Variants of a minibinder against a SnoaL-like domain-containing protein

The target, a SnoaL-like domain-containing protein from Actinomycetes: MADVIEDLMRANLLDVFNERDENSRRTAIGRTYAPDVRWTDAEGVTTGRDALESKCVALQQQLGDLQFVAAGPVHQLPNFGHLAWQLTGPDGAPVMSGFDVAMVNDGVISELYTVLTPPDA

The starting binder, a helical design of 85 residues: SKRLRRKKRKALRYFIIIKSQYGQDPDIAIKYLKKLLKLLRKNPKVARSFKKVSGLEVMEKVLRKSKNEEIKSLIRKILEVVRAN

Folding the sequences together gives this model.
């Protein structure tokens, strides 16, 4: 049985932010987010699919060969998703951790929140 | 090399922490700015790679936006090291 919220949280992490192929990422963005999605992180609010993609591409360039991996299951409530993640290198050592929270409306993410939870140094 | 890649990843971790924390937790940002500065001074190849990941642009943004003088001082030193390489 398909789980819309689980699919959306995983698509956001793996098919958008982890996806380096431009065409695949753009296709996933169209399926994953509302046209006017609001993405909030420590730097502020980014609005819309195009702005989200631009910031995603800039982030990917900064991350080099690092990749996001899910760090636990999707937790959900009606219209709400949470997914913890780690940012890891090929050797598996975590460089950063954090989580995403999303509000889901009409089968897509309308609001996305990203919080970094840096590992203890 | 494997050792160089580890150092670049460490620099990137420090950079990500600084970028996210300088407004919310200046003491944490200062800690990692010091770590980053030390790493870049010891490793010219890591300092050069910092330019490739838009590190200069982000550090200049933090310099403009931060009101913490110790953060600004450390960033100016980092910029000096990166620009020299």
């Amino acid at each position: 049985m398909a789980d819309v919220i689980e699919d959306l949280m995983r698509a956001n992490l793996l098919d958008v932010f982890n996806e380096r192929d431009e065409n695949s990422r753009r296709t996933a963005i169209g399926r994953t987010y509302a046209p006017d999605v609001r993405w909030t992180d420590a730097e502020g609010v980014t609005t819309g699919r195009d702005a989200l993609e631009s910031k995603c591409v800039a982030l990917q360039q900064q991350l080099g060969d690092l990749q996001f991996v899910a760090a636990g299951p999707v937790h959900q409530l009606p219209n709400f998703g949470h997914l913890a993640w780690q940012l890891t290198g090929p050797d598996g050592a975590p460089v950063m951790s954090g989580f995403d929270v999303a509000m889901v409306n009409d089968g897509v993410i309308s609001e996305l929140y990203t919080v970094l939870t840096p590992p203890d140094a | 090399s494997k050792r160089l890649r580890r150092k670049k990843r460490k620099a990137l971790r420090y950079f990500i922490i600084i970028k996210s924390q300088y407004g919310q937790d200046p003491d944490i940002a200062i800690k990692y700015l010091k770590k980053l500065l030390k790493l870049l001074r010891k490793n010219p190849k890591v300092a050069r790679s910092f330019k490739k990941v838009s590190g200069l642009e982000v550090m200049e943004k933090v310099l403009r936006k931060s009101k913490n003088e110790e953060i600004k001082s450390l960033i100016r030193k980092i910029l000096e090291v990166v620009r020299a390489n």

The site combined a hydrophobic surface, including the target's loop residue L66 and strand residues V95, M96 and L116, with polar neighbours such as E43, Q62 and D91. The binder met it with its first helix. Binder L12 lay against target L66, binder I16 and I17 against target M96, and binder R9 and K19 formed salt bridges with target D91 and E43, respectively. All structures and outcomes here were computed, and none was measured. Each variant was made from the running best, at first the starting binder, and compared with it.

The binder was altered by R13L and I16L, and its predicted grip on the target loosened. In the first helix, R13 had rested on target V95 and I16 on target M96. The variant could not be placed reliably on the target, so there were no new contacts to explain the loss, and neither mutation could be blamed alone. Both were dropped.

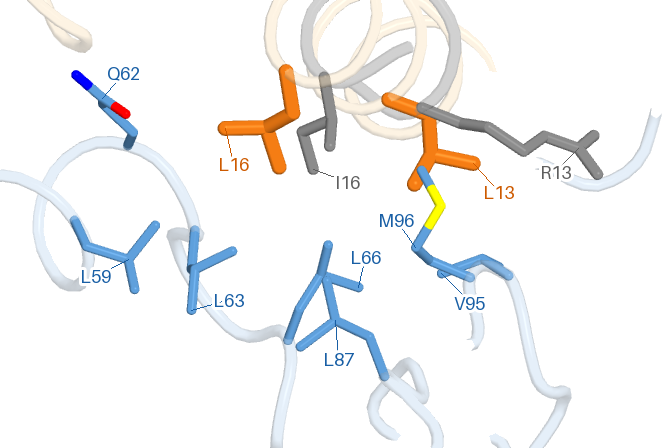
R13L and I16L near target V95 and M96, with old side chains in gray, new ones in orange and target residues in blue. Dashes in these pictures mark polar contacts in a single prediction; only those that persist from model to model count as bonds in the text.

If tested, R13Y with F15Y would be expected to come out far behind the running best. The pair put an aromatic ring where R13 had met target V95, and added a hydroxyl to a ring that had only grazed target Q62. Again the binding arrangement was uncertain, leaving the cause open, and the starting binder stayed.

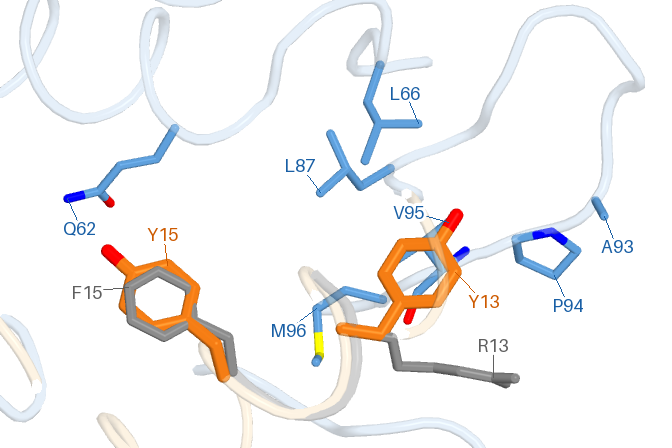
R13Y and F15Y, laid onto the earlier design's pose, near target Q62, V95 and M96.

When R9H was put into the binder, predicted affinity rose. Arginine had reached from the first helix to target D91. Histidine gave up that salt bridge, but hydrogen-bonded to target D65 and lay against target L66 and V95. A compact ring with polar nitrogens probably suited this boundary between acidic and hydrophobic surface. R9H was carried forward.

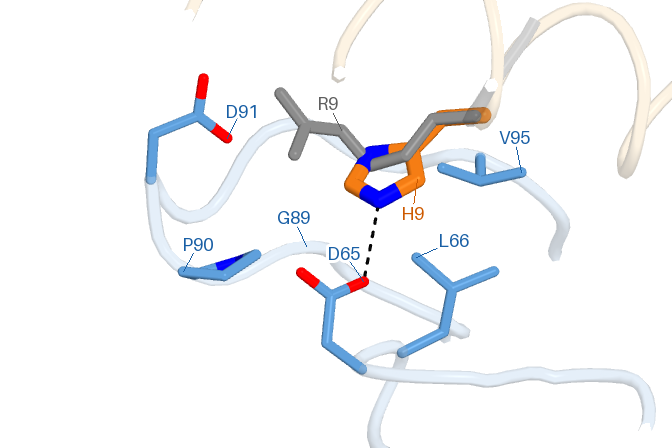
R9H among target D65, L66, D91 and V95.

The computed binding verdict on L12I with R13K was a large improvement. Leucine had touched target L66, whereas isoleucine touched L63 as well; lysine kept arginine's contact with target V95 and added M96. Further along, binder I17 moved from target M96 and P118 to P119. In the binder's second helix, Y32 also met target P119, and K31 formed a salt bridge with target D120. The pair may have let the binder settle more closely onto the hydrophobic surface, though the credit could not be divided. Both were kept.

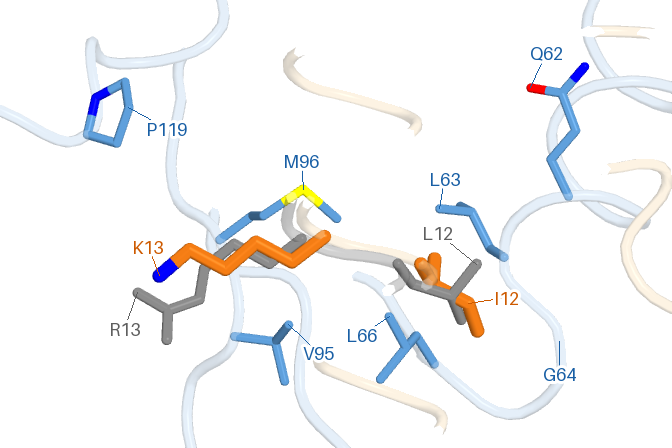
L12I and R13K with target L63, L66, V95, M96 and P119.

The thing to know about H9N was that it weakened the modelled interaction. Asparagine still touched target L66, but lost histidine's hydrogen bond to target D65 and its contact with V95. A small amide apparently could not span both parts of this surface, so H9 stayed.

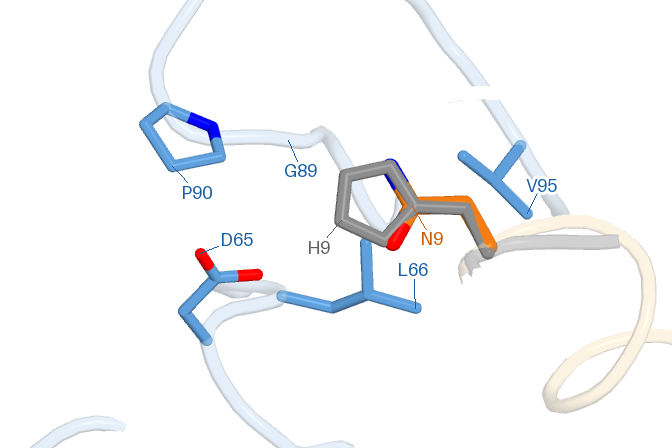
H9N beside target D65, L66 and V95.

For predicted binding, Q24L was neutral. Near the end of the first helix, glutamine had only brushed target A42, and leucine made fuller contact with it. Alanine offers little surface to bury, which may be why the extra contact brought no clear benefit. The mutation was not kept.

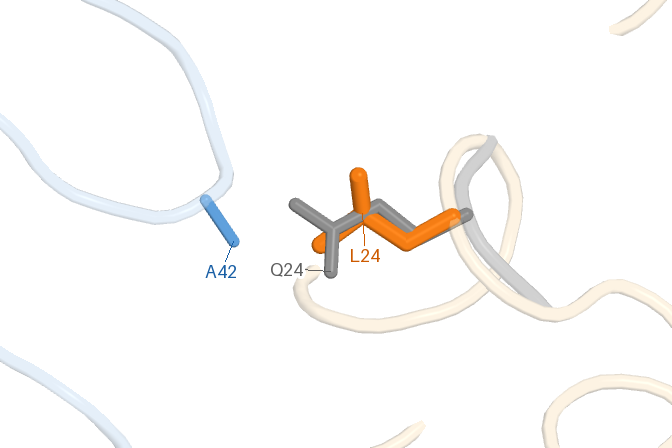
Q24L next to target A42.

Altering the binder by I16L alone left its predicted grip about as it was. Isoleucine had touched target L63 and M96, and leucine kept only L63. Binder I17 shifted back to target M96 and P118, while binder K13 replaced I17 and Y32 against target P119, so neighbours may have compensated. I16 stayed. This tolerance cast some suspicion on R13L in the earlier pair, although the surrounding residues had since changed.

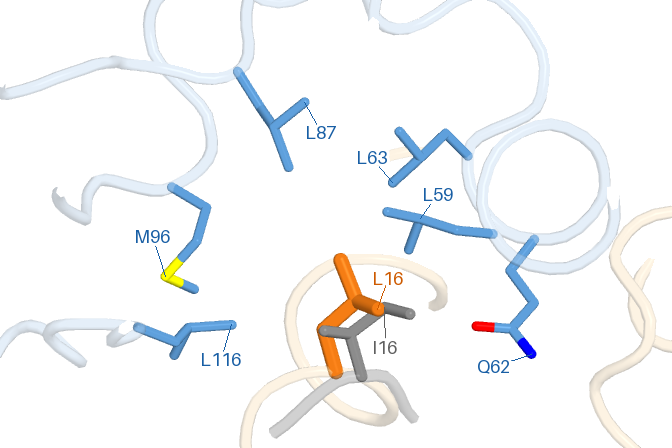
I16L among target L63, M96 and L116.

In a test, F15K would be expected to finish ahead of the running best. Phenylalanine, in the first helix, had by now come to lie against target Q62. Lysine preserved that contact and added a hydrogen bond to the same residue's backbone, while binder S54 also came against it. A flexible chain plausibly fitted this polar spot better than a rigid ring. F15K was carried forward.

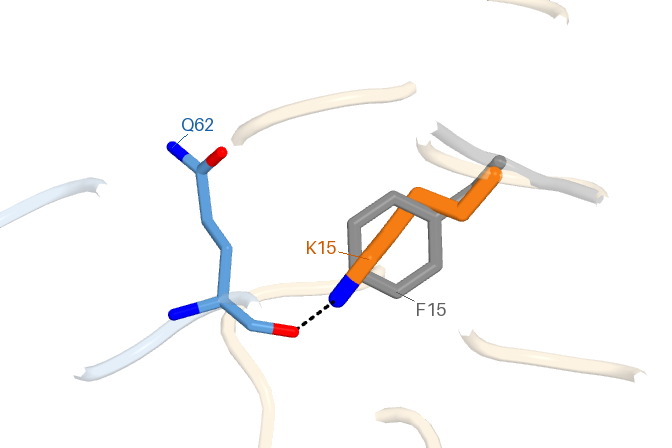
F15K beside target Q62.

When S54N went into the binder, predicted affinity fell. Serine, in the loop after the third helix, had sat against target Q62, and asparagine instead hydrogen-bonded to target Q61. The new bond seemingly did not repay the loss of the smaller residue's close fit. S54 stayed.

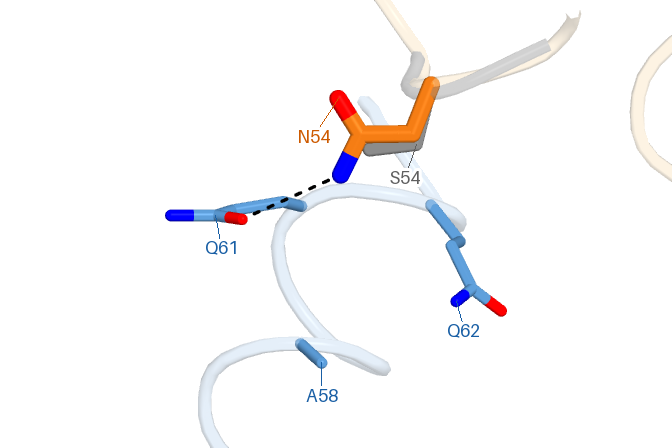
S54N near target Q61 and Q62.

The verdict on K15M was that computed binding held steady. Methionine lay along target Q62 without the backbone hydrogen bond, and binder S54 lost its contact there. This suggested that a long, flexible side chain mattered more at binder position 15 than the charge or the bond. The running best retained K15.

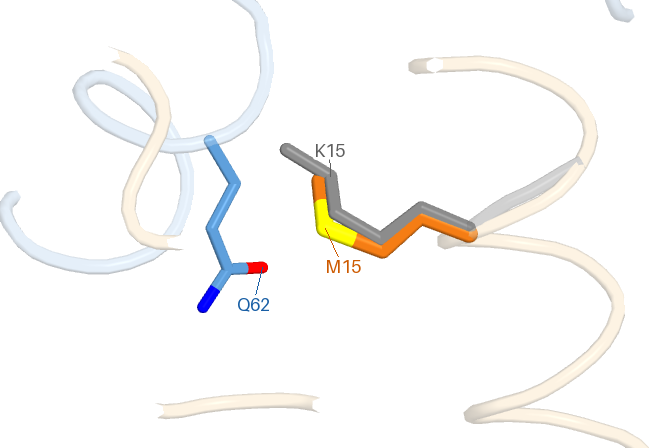
K15M beside target Q62.

The point about K15S was that it weakened the predicted interaction. Serine lost the hydrogen bond and scarcely reached target Q62; binder I16 also parted from target L63, and binder S54 from target Q62. Since methionine had managed without the bond, lost length was the likelier cause. K15 stayed.

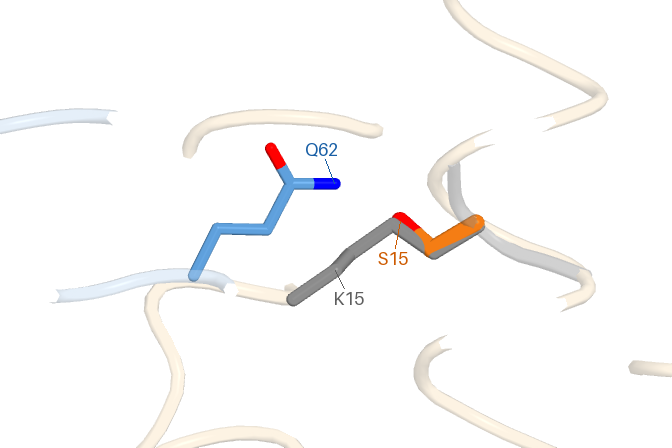
K15S beside target Q62.

For modelled binding, K31F was neutral. In the running best, this second-helix lysine no longer made its earlier salt bridge and only skimmed target A121. Phenylalanine found no lasting contact. The position appeared too peripheral to matter much, and K31 was retained.

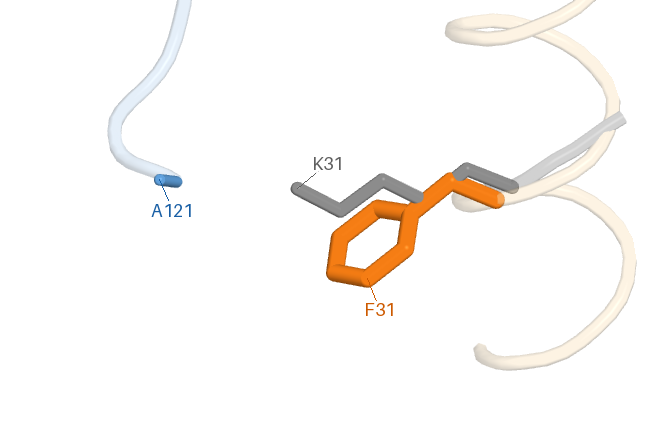
K31F near target A121.

The binder was altered by V53I and S54D, which loosened its predicted grip. At the end of the third helix, isoleucine touched target Q62 as valine had. Aspartate kept serine's contact with target Q62 and added Q61, to which the backbone of binder K52 also hydrogen-bonded. Binder I16 and I17 gained contacts too, but binder K15 no longer lay against target Q62, nor binder Y32 against target P119. These mixed changes did not clearly explain the result or single out either mutation. Neither was kept.

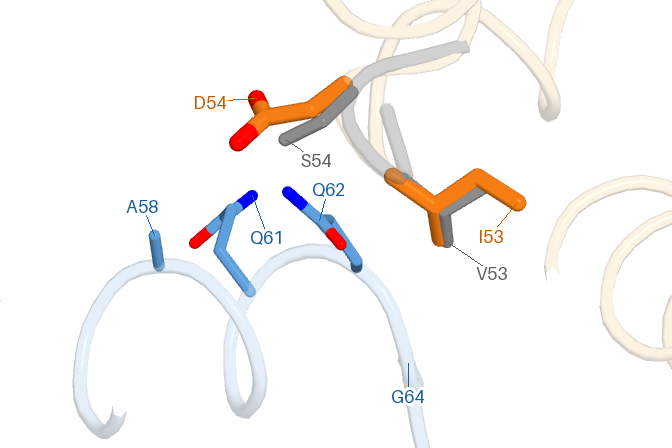
V53I and S54D near target Q61 and Q62.

If tested, R5H with K19E would be expected to trail the running best. Binder position 5, early in the first helix, hardly met target D65 with either side chain. K19, however, had lain against target E43, formed a salt bridge with it and hydrogen-bonded to target Q62. Glutamate lost all of this and set one negative charge beside another. Repulsion was the likely cause, although K19E was not tried alone and nearby contacts also shifted. Both mutations were dropped.

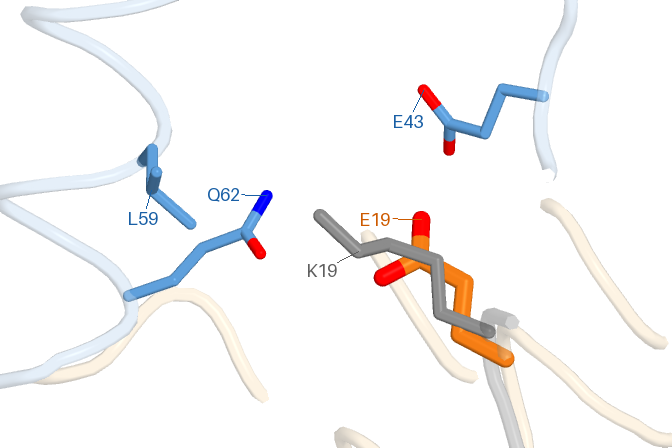
K19E near target E43, L59 and Q62.

When I12F was put into the binder, predicted affinity fell sharply. The ring kept isoleucine's contacts with target L63 and L66 and added Q62 and L87, while binder R5 and R6 gained salt bridges to target D65 and D91. However, binder K15 traded its close fit and backbone bond at target Q62 for a different hydrogen bond to that residue, and binder I16 left target L63. The bulky ring may have wedged the helix out of position, a reminder that more contacts need not mean a better fit. I12 stayed.

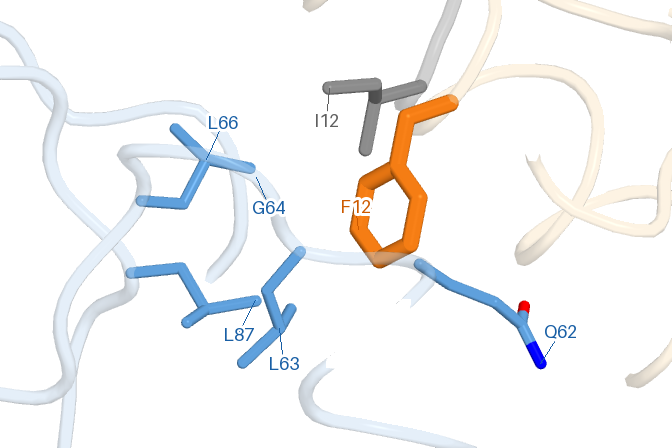
I12F among target Q62, L63, L66 and L87.

For predicted binding, H9I was detrimental. Isoleucine preserved the contacts with target L66 and V95 but could not hydrogen-bond to D65. Binder I16 and I17 also rearranged, and binder Y32 left target P119. Together with the arginine and asparagine results, this suggested that the position needed polar bonding and hydrophobic contact at once. H9 stayed.

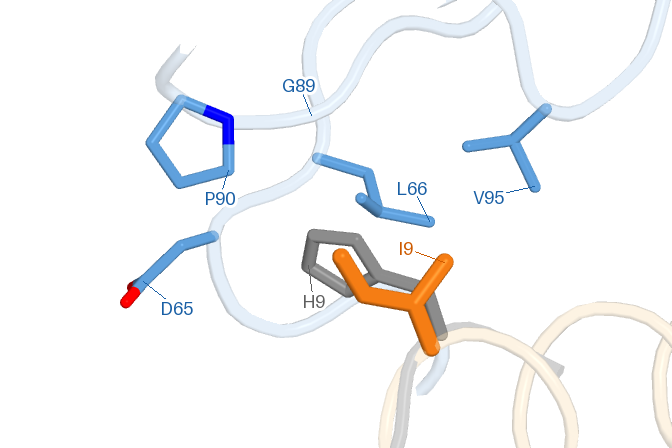
H9I beside target D65, L66 and V95.

The best design overall carried R9H, L12I, R13K and F15K. Its interface was modelled with confidence, and it was predicted to bind far better than the starting binder.

Its sequence: SKRLRRKKHKAIKYKIIIKSQYGQDPDIAIKYLKKLLKLLRKNPKVARSFKKVSGLEVMEKVLRKSKNEEIKSLIRKILEVVRAN

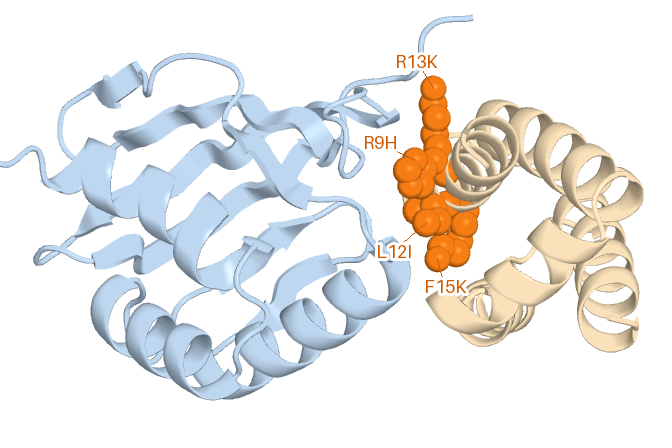
The whole final complex, with the target in pale blue, the binder in pale orange and the side chains changed by R9H, L12I, R13K and F15K as orange spheres.

The predictions favored a binder whose first helix covered target L63, L66, V95, M96 and P119 with moderately sized aliphatic side chains: I12, I16, I17 and the long stem of K13. I12 and K13 were supported as a pair, and leucine was tolerated at binder position 16. At the polar margins, they favored histidine at position 9 to join target D65 to the hydrophobic surface, a long flexible residue such as lysine or methionine at 15 along target Q62, and a small serine at 54. Binder V53 and V58 also surrounded target Q62, binder Y32 met target P119, and the positive charges of binder K19 and K61 paired with target E43.

The predictions argued against a bulky ring at binder position 12, a short side chain at 15, and a residue at 9 that did only part of histidine's job. They also disfavored asparagine at 54 and, on the evidence of paired mutations only, acids at 19 or 54 and leucine or tyrosine at 13. Hydrophobic replacements at the outlying positions 24 and 31 offered no predicted gain.